# Design review: a nanobody against a Sphingobium fluviale LysR family transcriptional regulator

Target sequence, possibly a single domain of the regulator: MINAGRKRISRVNVRTFDIGKFDLNLLRALHMLLRERNVTRAANELHVTQQAMSGSLKRLRQHFDDPLFIRVGQHLEPTPMVLIFIES

Starting nanobody: DVQLVESGGGLVNPGGSLRLSCAASGRTFDRYLYGWFRQAPGKEREFVVAIYRDIKTKDAVSLEGRFTISRDNAKNTVYLQINSLRPEDTAVYYCASISPLNLGYSYPSSEFDYWGQGTLVTVSS

Co-folded model of the target and the binder:
């Protein structure tokens, strides 16, 4: 069965404490990925491992149902979804 | 499921150009990333270029900018333009696709889910 809608996230696992920390950390990751256009540099700027940054990108992709960044040469190219979200 | 069919391969002279086509079936053409790979005799399959919607990669550095990807959404078709052909470009060229949500930081062939049968390009010496 093809799911035409988005995956549901269990709201029970996303409490105020987790939501606040989750949203802030993911927003910081998104901002830094956009600024640095490079996963390693973004991870270094946030003082996290490259694996942690990659995990944040994966969660962001699932939330937006969009790749958000595509590697082009040595840099990441943002998709229009990123640009639209940042301006809102 | 995605089905991919390459065409446009053949025998060409050195210095020539060739355009390969990859017809993709399915209503979700726009949701996939498409890549071109090639495999020369006795060698491992190697990445050439990829495209997701309007975002194109550059070709691999060893290919010196001679390979360009494009697409036509009305025809659900991806193209590979090959310029300044050399004998070492002789290979079977494959079209492949993957959901970009599942793609890592590089384009290893092992991560692509759907593959065409390939089209042979032979550059005479």
């Amino acid at each position: 069965m093809i799911n035409a809608g988005r995956k549901r996230i269990s709201r029970v696992n996303v409490r105020t404490f987790d939501i606040g920390k989750f949203d802030l950390n993911l927003l910081r990751a998104l901002h830094m990925l956009l600024r640095e256009r490079n996963v390693t540099r973004a991870a270094n700027e946030l003082h996290v491992t490259q694996q942690a940054m990659s995990g944040s990108l994966k969660r962001l992709r699932q939330h937006f149902d969009d790749p958000l960044f595509i590697r082009v040469g040595q840099h990441l190219e943002p998709t229009p979804m990123v640009l639209i979200f940042i301006e809102s | 499921d995605v089905q991919l069919v390459e065409s446009g391969g053949g025998l060409v002279n050195p210095g020539g150009s060739l355009r390969l086509s990859c017809a993709a079936s399915g209503r979700t053409f726009d949701r996939y990333l498409y890549g071109w790979f090639r495999q020369a005799p006795g060698k491992e399959r190697e990445f050439v270029v990829a495209i997701y919607r309007d975002i194109k990669t550059k070709d691999a550095v060893s290919l010196e900018g001679r390979f360009t990807i494009s697409r036509d959404n009305a025809k659900n078709t991806v193209y590979l333009q090959i310029n300044s052909l050399r004998p070492e470009d002789t290979a079977v060229y494959y079209c492949a696709s993957i959901s970009p949500l599942n793609l890592g930081y590089s384009y290893p062939s092992s991560e692509f889910d759907y593959w065409g049968q390939g089209t042979l390009v032979t550059v005479s010496s």

The site centered on the target's D65–P67 loop and the strand carrying I70 and R71. In the starting binder, R31 of CDR1 formed a salt bridge with target D65, while CDR2 covered target P67, I70, E77 and T79. CDR3 lay along the loop, hydrogen-bonded to target R71 and reached the target's helical residues V39 and R61.

Every structure and binding outcome described here was computed rather than measured. Residues are numbered sequentially along each chain, not by an antibody scheme, and belong to the binder unless marked as the target's. Each mutant was made from, and compared with, the best design so far, called the baseline.

## 1. I55->R

I55->R in CDR2 was predicted to be strongly deleterious. Isoleucine had rested against target I70, E77 and T79, whereas the mutant could not be placed reliably. A long, charged side chain probably suited this patch poorly, despite the nearby glutamate.

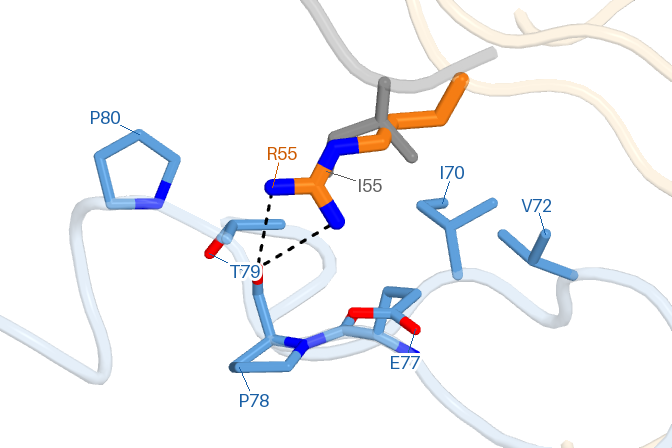
I55->R beside target I70, E77 and T79, with the old side chain gray, the new one orange and target residues blue. Throughout, dashed lines are the polar contacts of just the one model drawn; some don't hold up in repeat predictions, and the text doesn't count them.

## 2. I55->L and K56->Y

Predicted affinity decreased with I55->L and K56->Y in CDR2. Leucine kept target I70 and T79 but lost target E77, and L101 lost contact with target P67. Position 56 only grazed target V72 before and after. Leucine's different branching may have loosened the fit, although neither mutation was isolated.

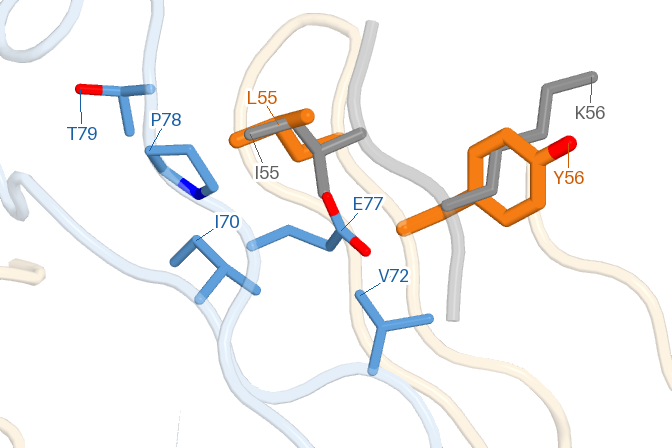
I55->L and K56->Y near target I70, V72, E77 and T79.

## 3. Y52->N

Y52->N in CDR2 brought a large predicted loss. The tyrosine had lain against target P67 and I70, and without it no dependable complex emerged. Asparagine was probably too small and polar to cover these nonpolar residues.

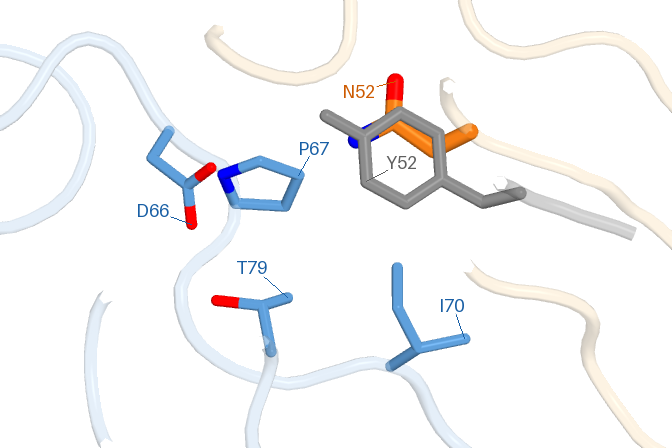
Y52->N with target D66, P67, I70 and T79.

## 4. Y52->W, Y105->F and Y107->P

Together, Y52->W in CDR2 and Y105->F and Y107->P in CDR3 were computed to be highly unfavorable. Y52 had covered target P67 and I70, Y105 had met target V39, and Y107 had hydrogen-bonded to the backbone of target R71. The mutant's placement was uncertain. Tryptophan's bulk or proline's rigidity and lack of a hydrogen-bond donor could have contributed.

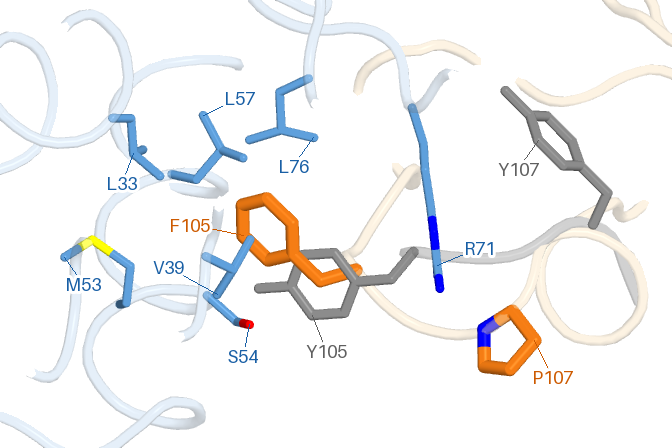
Y105->F and Y107->P with target residues including V39, S54 and R71.

## 5. P108->R

P108->R in CDR3 was predicted to boost binding, and this mutant became the baseline. Neither residue touched the target consistently, so the contacts did not explain the gain.

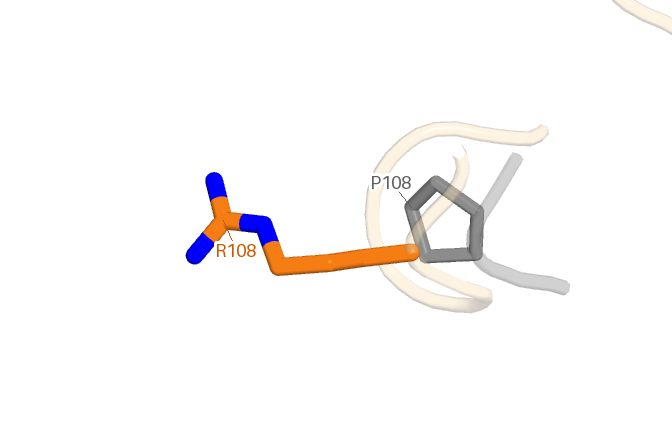
P108->R, with no target residue close enough to be drawn.

## 6. L33->F and S106->Q

Predicted affinity increased with L33->F in CDR1 and S106->Q in CDR3, and both were carried forward. Leucine had only brushed target I70, whereas phenylalanine packed against it. Position 106 stayed in marginal contact with target R71. Fuller coverage of the target's isoleucine was a plausible cause, but the mutations were not tested separately.

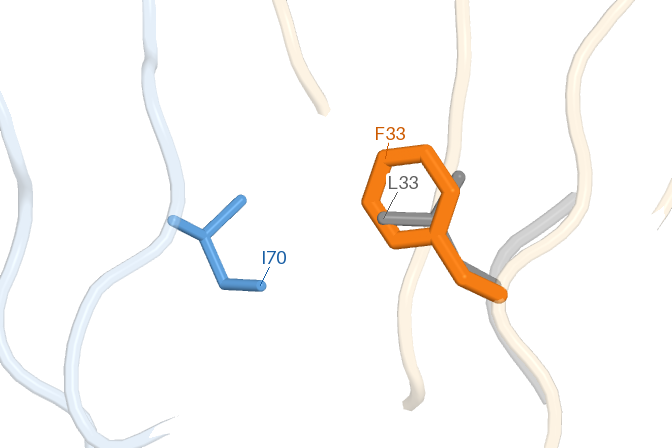
L33->F beside target I70.

## 7. L101->D, N102->D and Y107->L

The CDR3 mutations L101->D, N102->D and Y107->L were predicted to diminish binding sharply. L101 had sat against target R61, D65 and D66, N102 had skimmed target K58, and Y107 had both contacted target R71 and hydrogen-bonded to its backbone. No reliable arrangement remained. The new carboxylates may have repelled the acidic loop, and leucine could not supply tyrosine's hydrogen bond.

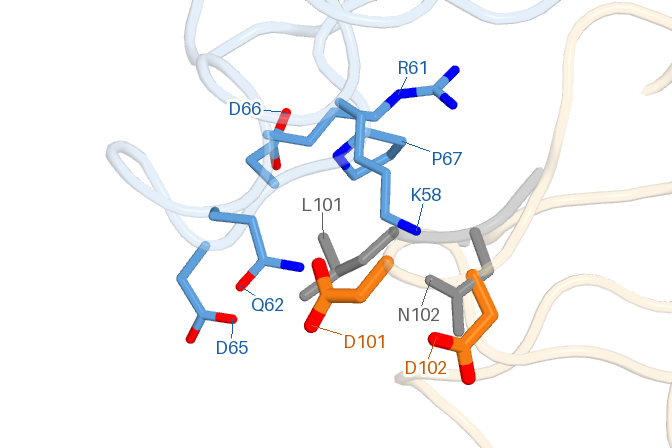
L101->D and N102->D laid onto the earlier design's pose, near target K58, R61, D65 and D66.

## 8. I55->R, T57->V and K58->G

A large predicted loss followed I55->R, T57->V and K58->G in CDR2. Arginine traded packing against target I70 and T79 for a salt bridge with target E77. Position 57 moved from grazing target R71 and V72 to resting on target I70, while position 58 lost faint contacts with target V72 and G73. The new interactions apparently could not repay what was removed.

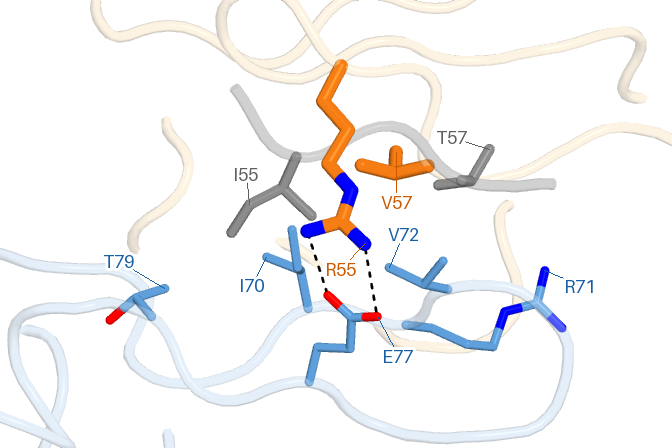
I55->R and T57->V with target I70, R71, V72, E77 and T79.

## 9. Y105->V

Y105->V in CDR3 was predicted to be neutral, and the baseline was retained. Valine gave up tyrosine's contact with target V39 and hydrogen bond to target Q50, but its backbone still bonded to target R71. This suggested that the aromatic side chain added little overall.

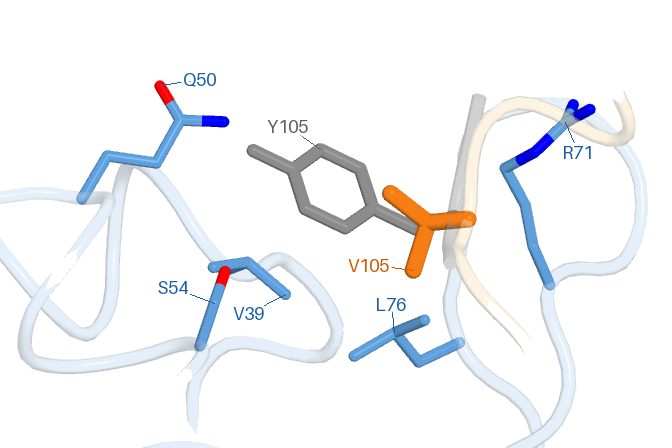
Y105->V among target V39, Q50, S54 and R71.

## 10. F33->Y

F33->Y in CDR1 was computed to be very unfavorable. Phenylalanine had leaned on target I70, and adding one hydroxyl left no trustworthy complex. That polar group may have been crowded, or buried without a partner.

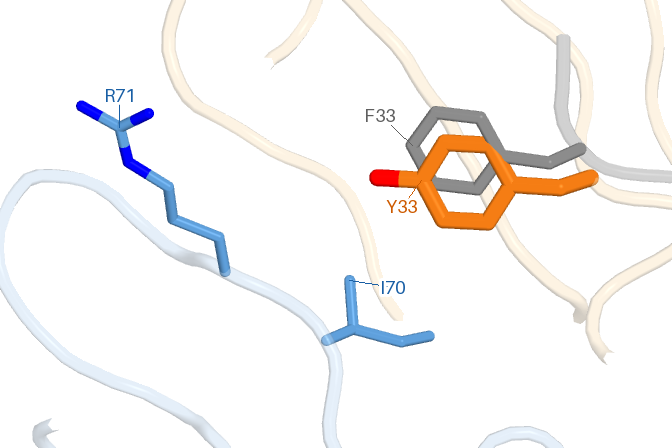
F33->Y next to target I70 and R71.

## 11. I55->Y

With I55->Y in CDR2, predicted affinity decreased steeply. Tyrosine preserved the contacts with target I70 and T79, reached target P80 and hydrogen-bonded to the backbone of target P78. These contacts did not account for the loss, though accommodating the ring may have carried a cost.

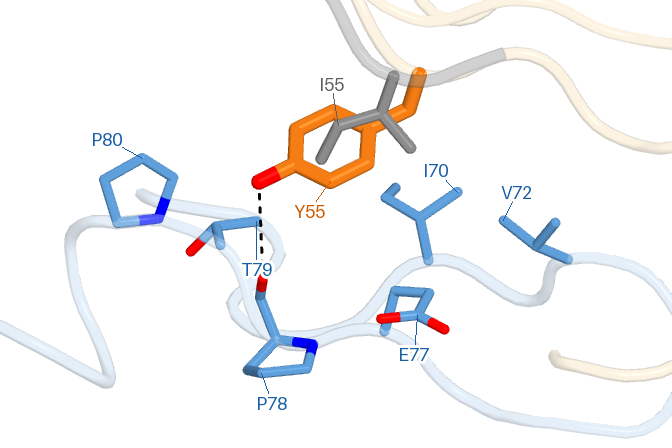
I55->Y with target I70, P78, T79 and P80.

## 12. Y107->D

Y107->D in CDR3 was predicted to be severely deleterious. Tyrosine had lain against target R71 and bonded to its backbone, whereas the mutant had no well-defined position. Aspartate, although opposite in charge to arginine, probably lacked the necessary reach, surface and donor group.

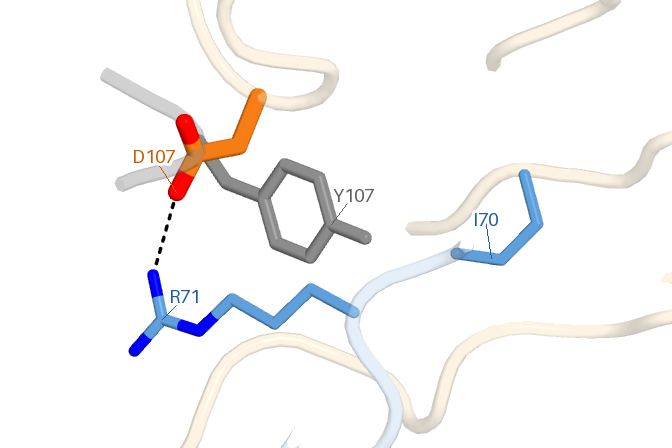
Y107->D beside target I70 and R71.

## 13. Y52->R and Q106->E

Combining Y52->R in CDR2 with Q106->E in CDR3 produced a large predicted loss. Y52 had covered target P67 and I70, while Q106 had scarcely reached target R71. The new complex was too uncertain to interpret, but charge on the nonpolar patch was one possible cause.

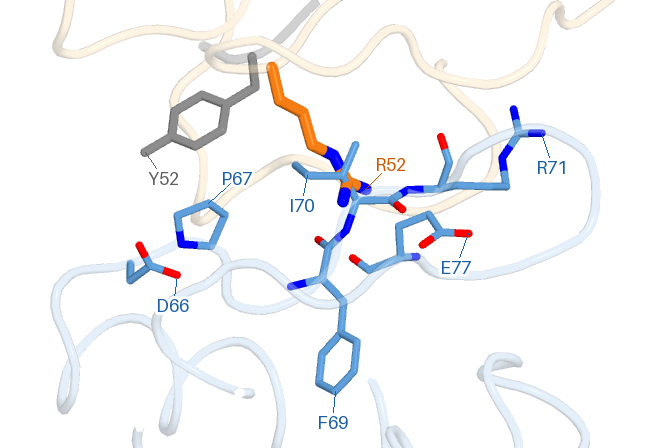
Y52->R superimposed on the earlier design's pose, near target D66, P67 and I70.

## 14. I55->N

I55->N in CDR2 was predicted to diminish binding greatly. Isoleucine's contacts with target I70 and T79 gave way to an unreliable model. Because asparagine is similar in size, the result pointed to a need for nonpolar character as well as shape.

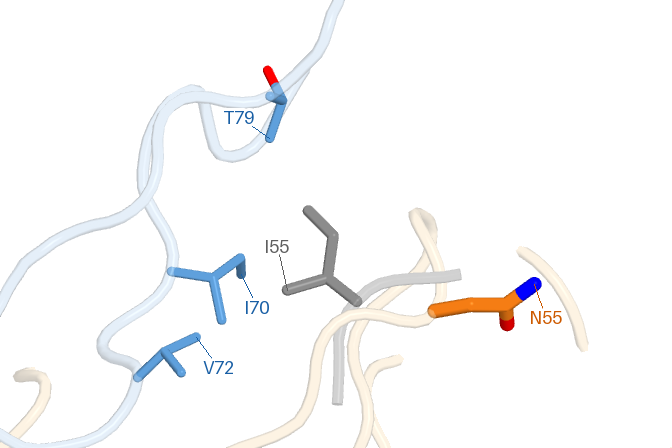
I55->N laid onto the earlier design's pose, with target I70, V72 and T79.

## 15. F33->G, T57->Y and L101->I

F33->G, T57->Y and L101->I, one in each CDR, were computed to be strongly unfavorable together. F33 had covered target I70, T57 had brushed target R71 and V72, and L101 had met target R61, D65 and D66. The mutant found no convincing placement. Removing the ring at 33, enlarging 57 or altering the branching at 101 could each have spoiled the fit.

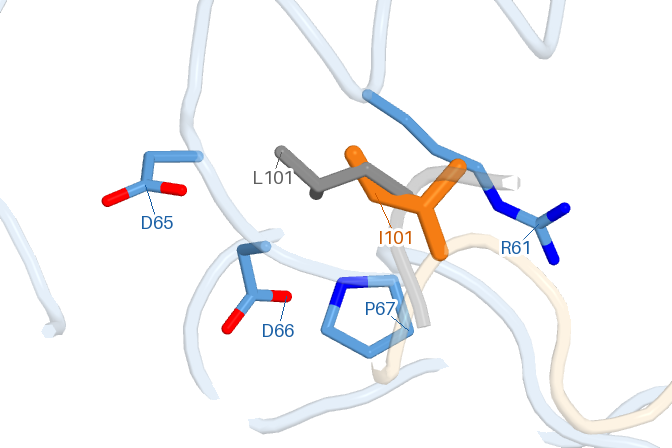
L101->I with target R61, D65, D66 and P67.

## 16. T28->P, S99->D and Y105->N

The combination of T28->P in CDR1 with S99->D and Y105->N in CDR3 was predicted to be beneficial, and all three entered the baseline. Positions 28 and 99 had no persistent target contact before or after. N105 kept its backbone hydrogen bond to target R71 while releasing target V39 and Q50, and N102 gained a hydrogen bond to target K58. The loops may have settled differently, but no single mutation could be credited.

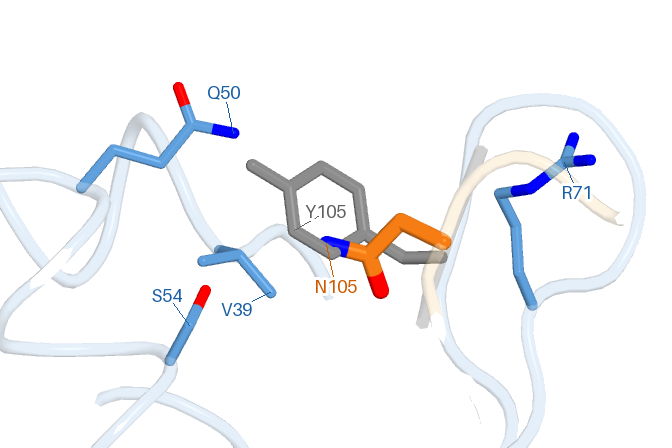
Y105->N near target V39, Q50, S54 and R71.

## 17. L101->E

Predicted affinity decreased sharply with L101->E in CDR3. Leucine had spanned target R61, D65, D66 and P67, whereas glutamate lay against target R61 and Q62. Both E101 and D99 now sat close to the negative charge of target D65. Repulsion and lost packing probably outweighed a new hydrogen bond from Y52 to target D66.

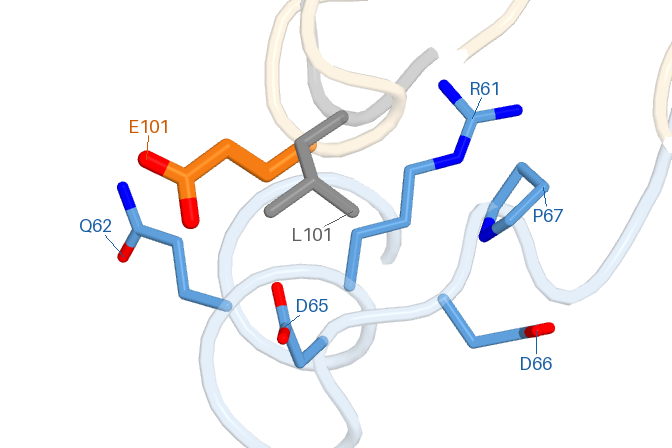
L101->E among target R61, Q62, D65, D66 and P67.

## 18. Y52->T, K58->H and P100->I

Y52->T and K58->H in CDR2, with P100->I in CDR3, gave a large predicted loss. Threonine kept target I70 but lost target P67, and histidine kept target V72 but lost target G73. Position 100 still met target P67. D54 now touched target P80 and approached the like-charged target D66, so reduced coverage and repulsion may both have mattered.

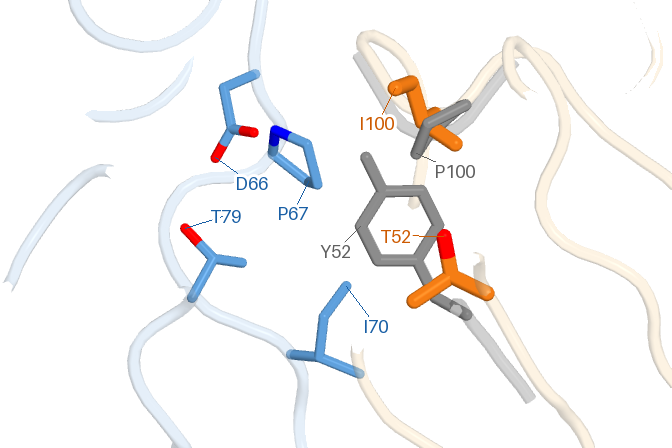
Y52->T and P100->I with target D66, P67, I70 and T79.

## 19. R31->K, Y52->L and I55->T

The mutant carrying R31->K in CDR1 and Y52->L and I55->T in CDR2 was computed to be highly unfavorable. The original residues had supplied the salt bridge to target D65 and packing across target P67, I70, E77 and T79. With no credible complex, their roles could not be separated, although the loss echoed earlier mutants at 52 and 55.

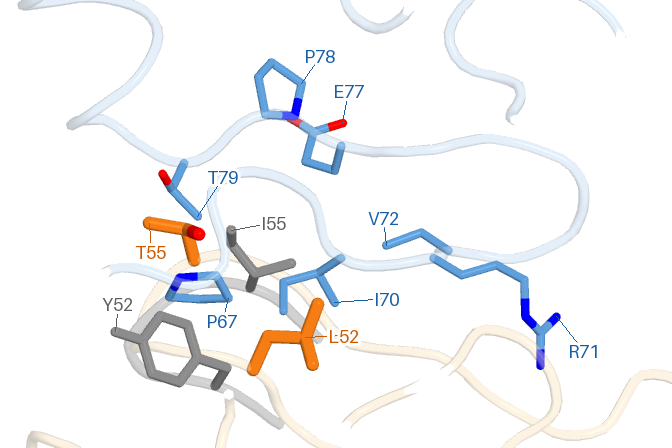
I55->T and Y52->L overlaid on the earlier design's pose, near target P67, I70, E77 and T79.

## The final design and what the target wants

The best design overall was mutant 16: DVQLVESGGGLVNPGGSLRLSCAASGRPFDRYFYGWFRQAPGKEREFVVAIYRDIKTKDAVSLEGRFTISRDNAKNTVYLQINSLRPEDTAVYYCASIDPLNLGNQYRSSEFDYWGQGTLVTVSS

It carried T28->P, L33->F, S99->D, Y105->N, S106->Q and P108->R. Together they gave a large predicted gain over the starting nanobody, and the interface was modelled with confidence.

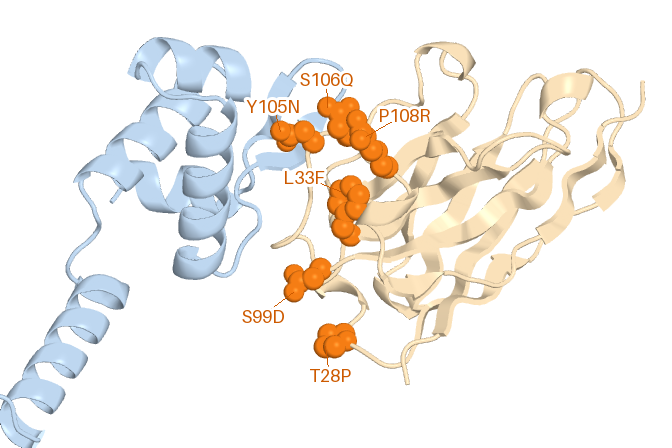
The final complex, with the target pale blue, the binder pale orange and side chains that differ from the start as orange spheres.

The predictions favored closely fitted hydrophobic cover around target I70 and P67: phenylalanine at 33, tyrosine at 52 and a compact, branched isoleucine at 55, with P100 alongside. At the acidic loop, they favored leucine at 101, with R31 paired to target D65. At 107 they favored tyrosine, which could both lie against target R71 and bond to its backbone.

The backbones of L103 and N105 bonded to target R61 and R71 respectively, and position 105 tolerated smaller side chains. N102 bonded to target K58, while the binder's own K58 rested on target V72 and G73.

The predictions argued against polar, charged or bulky replacements at 55, a hydroxyl on the ring at 33, negative charge at 101, and replacing Y52 or Y107. An added salt bridge or hydrogen bond was not enough to raise predicted affinity when these core positions were altered.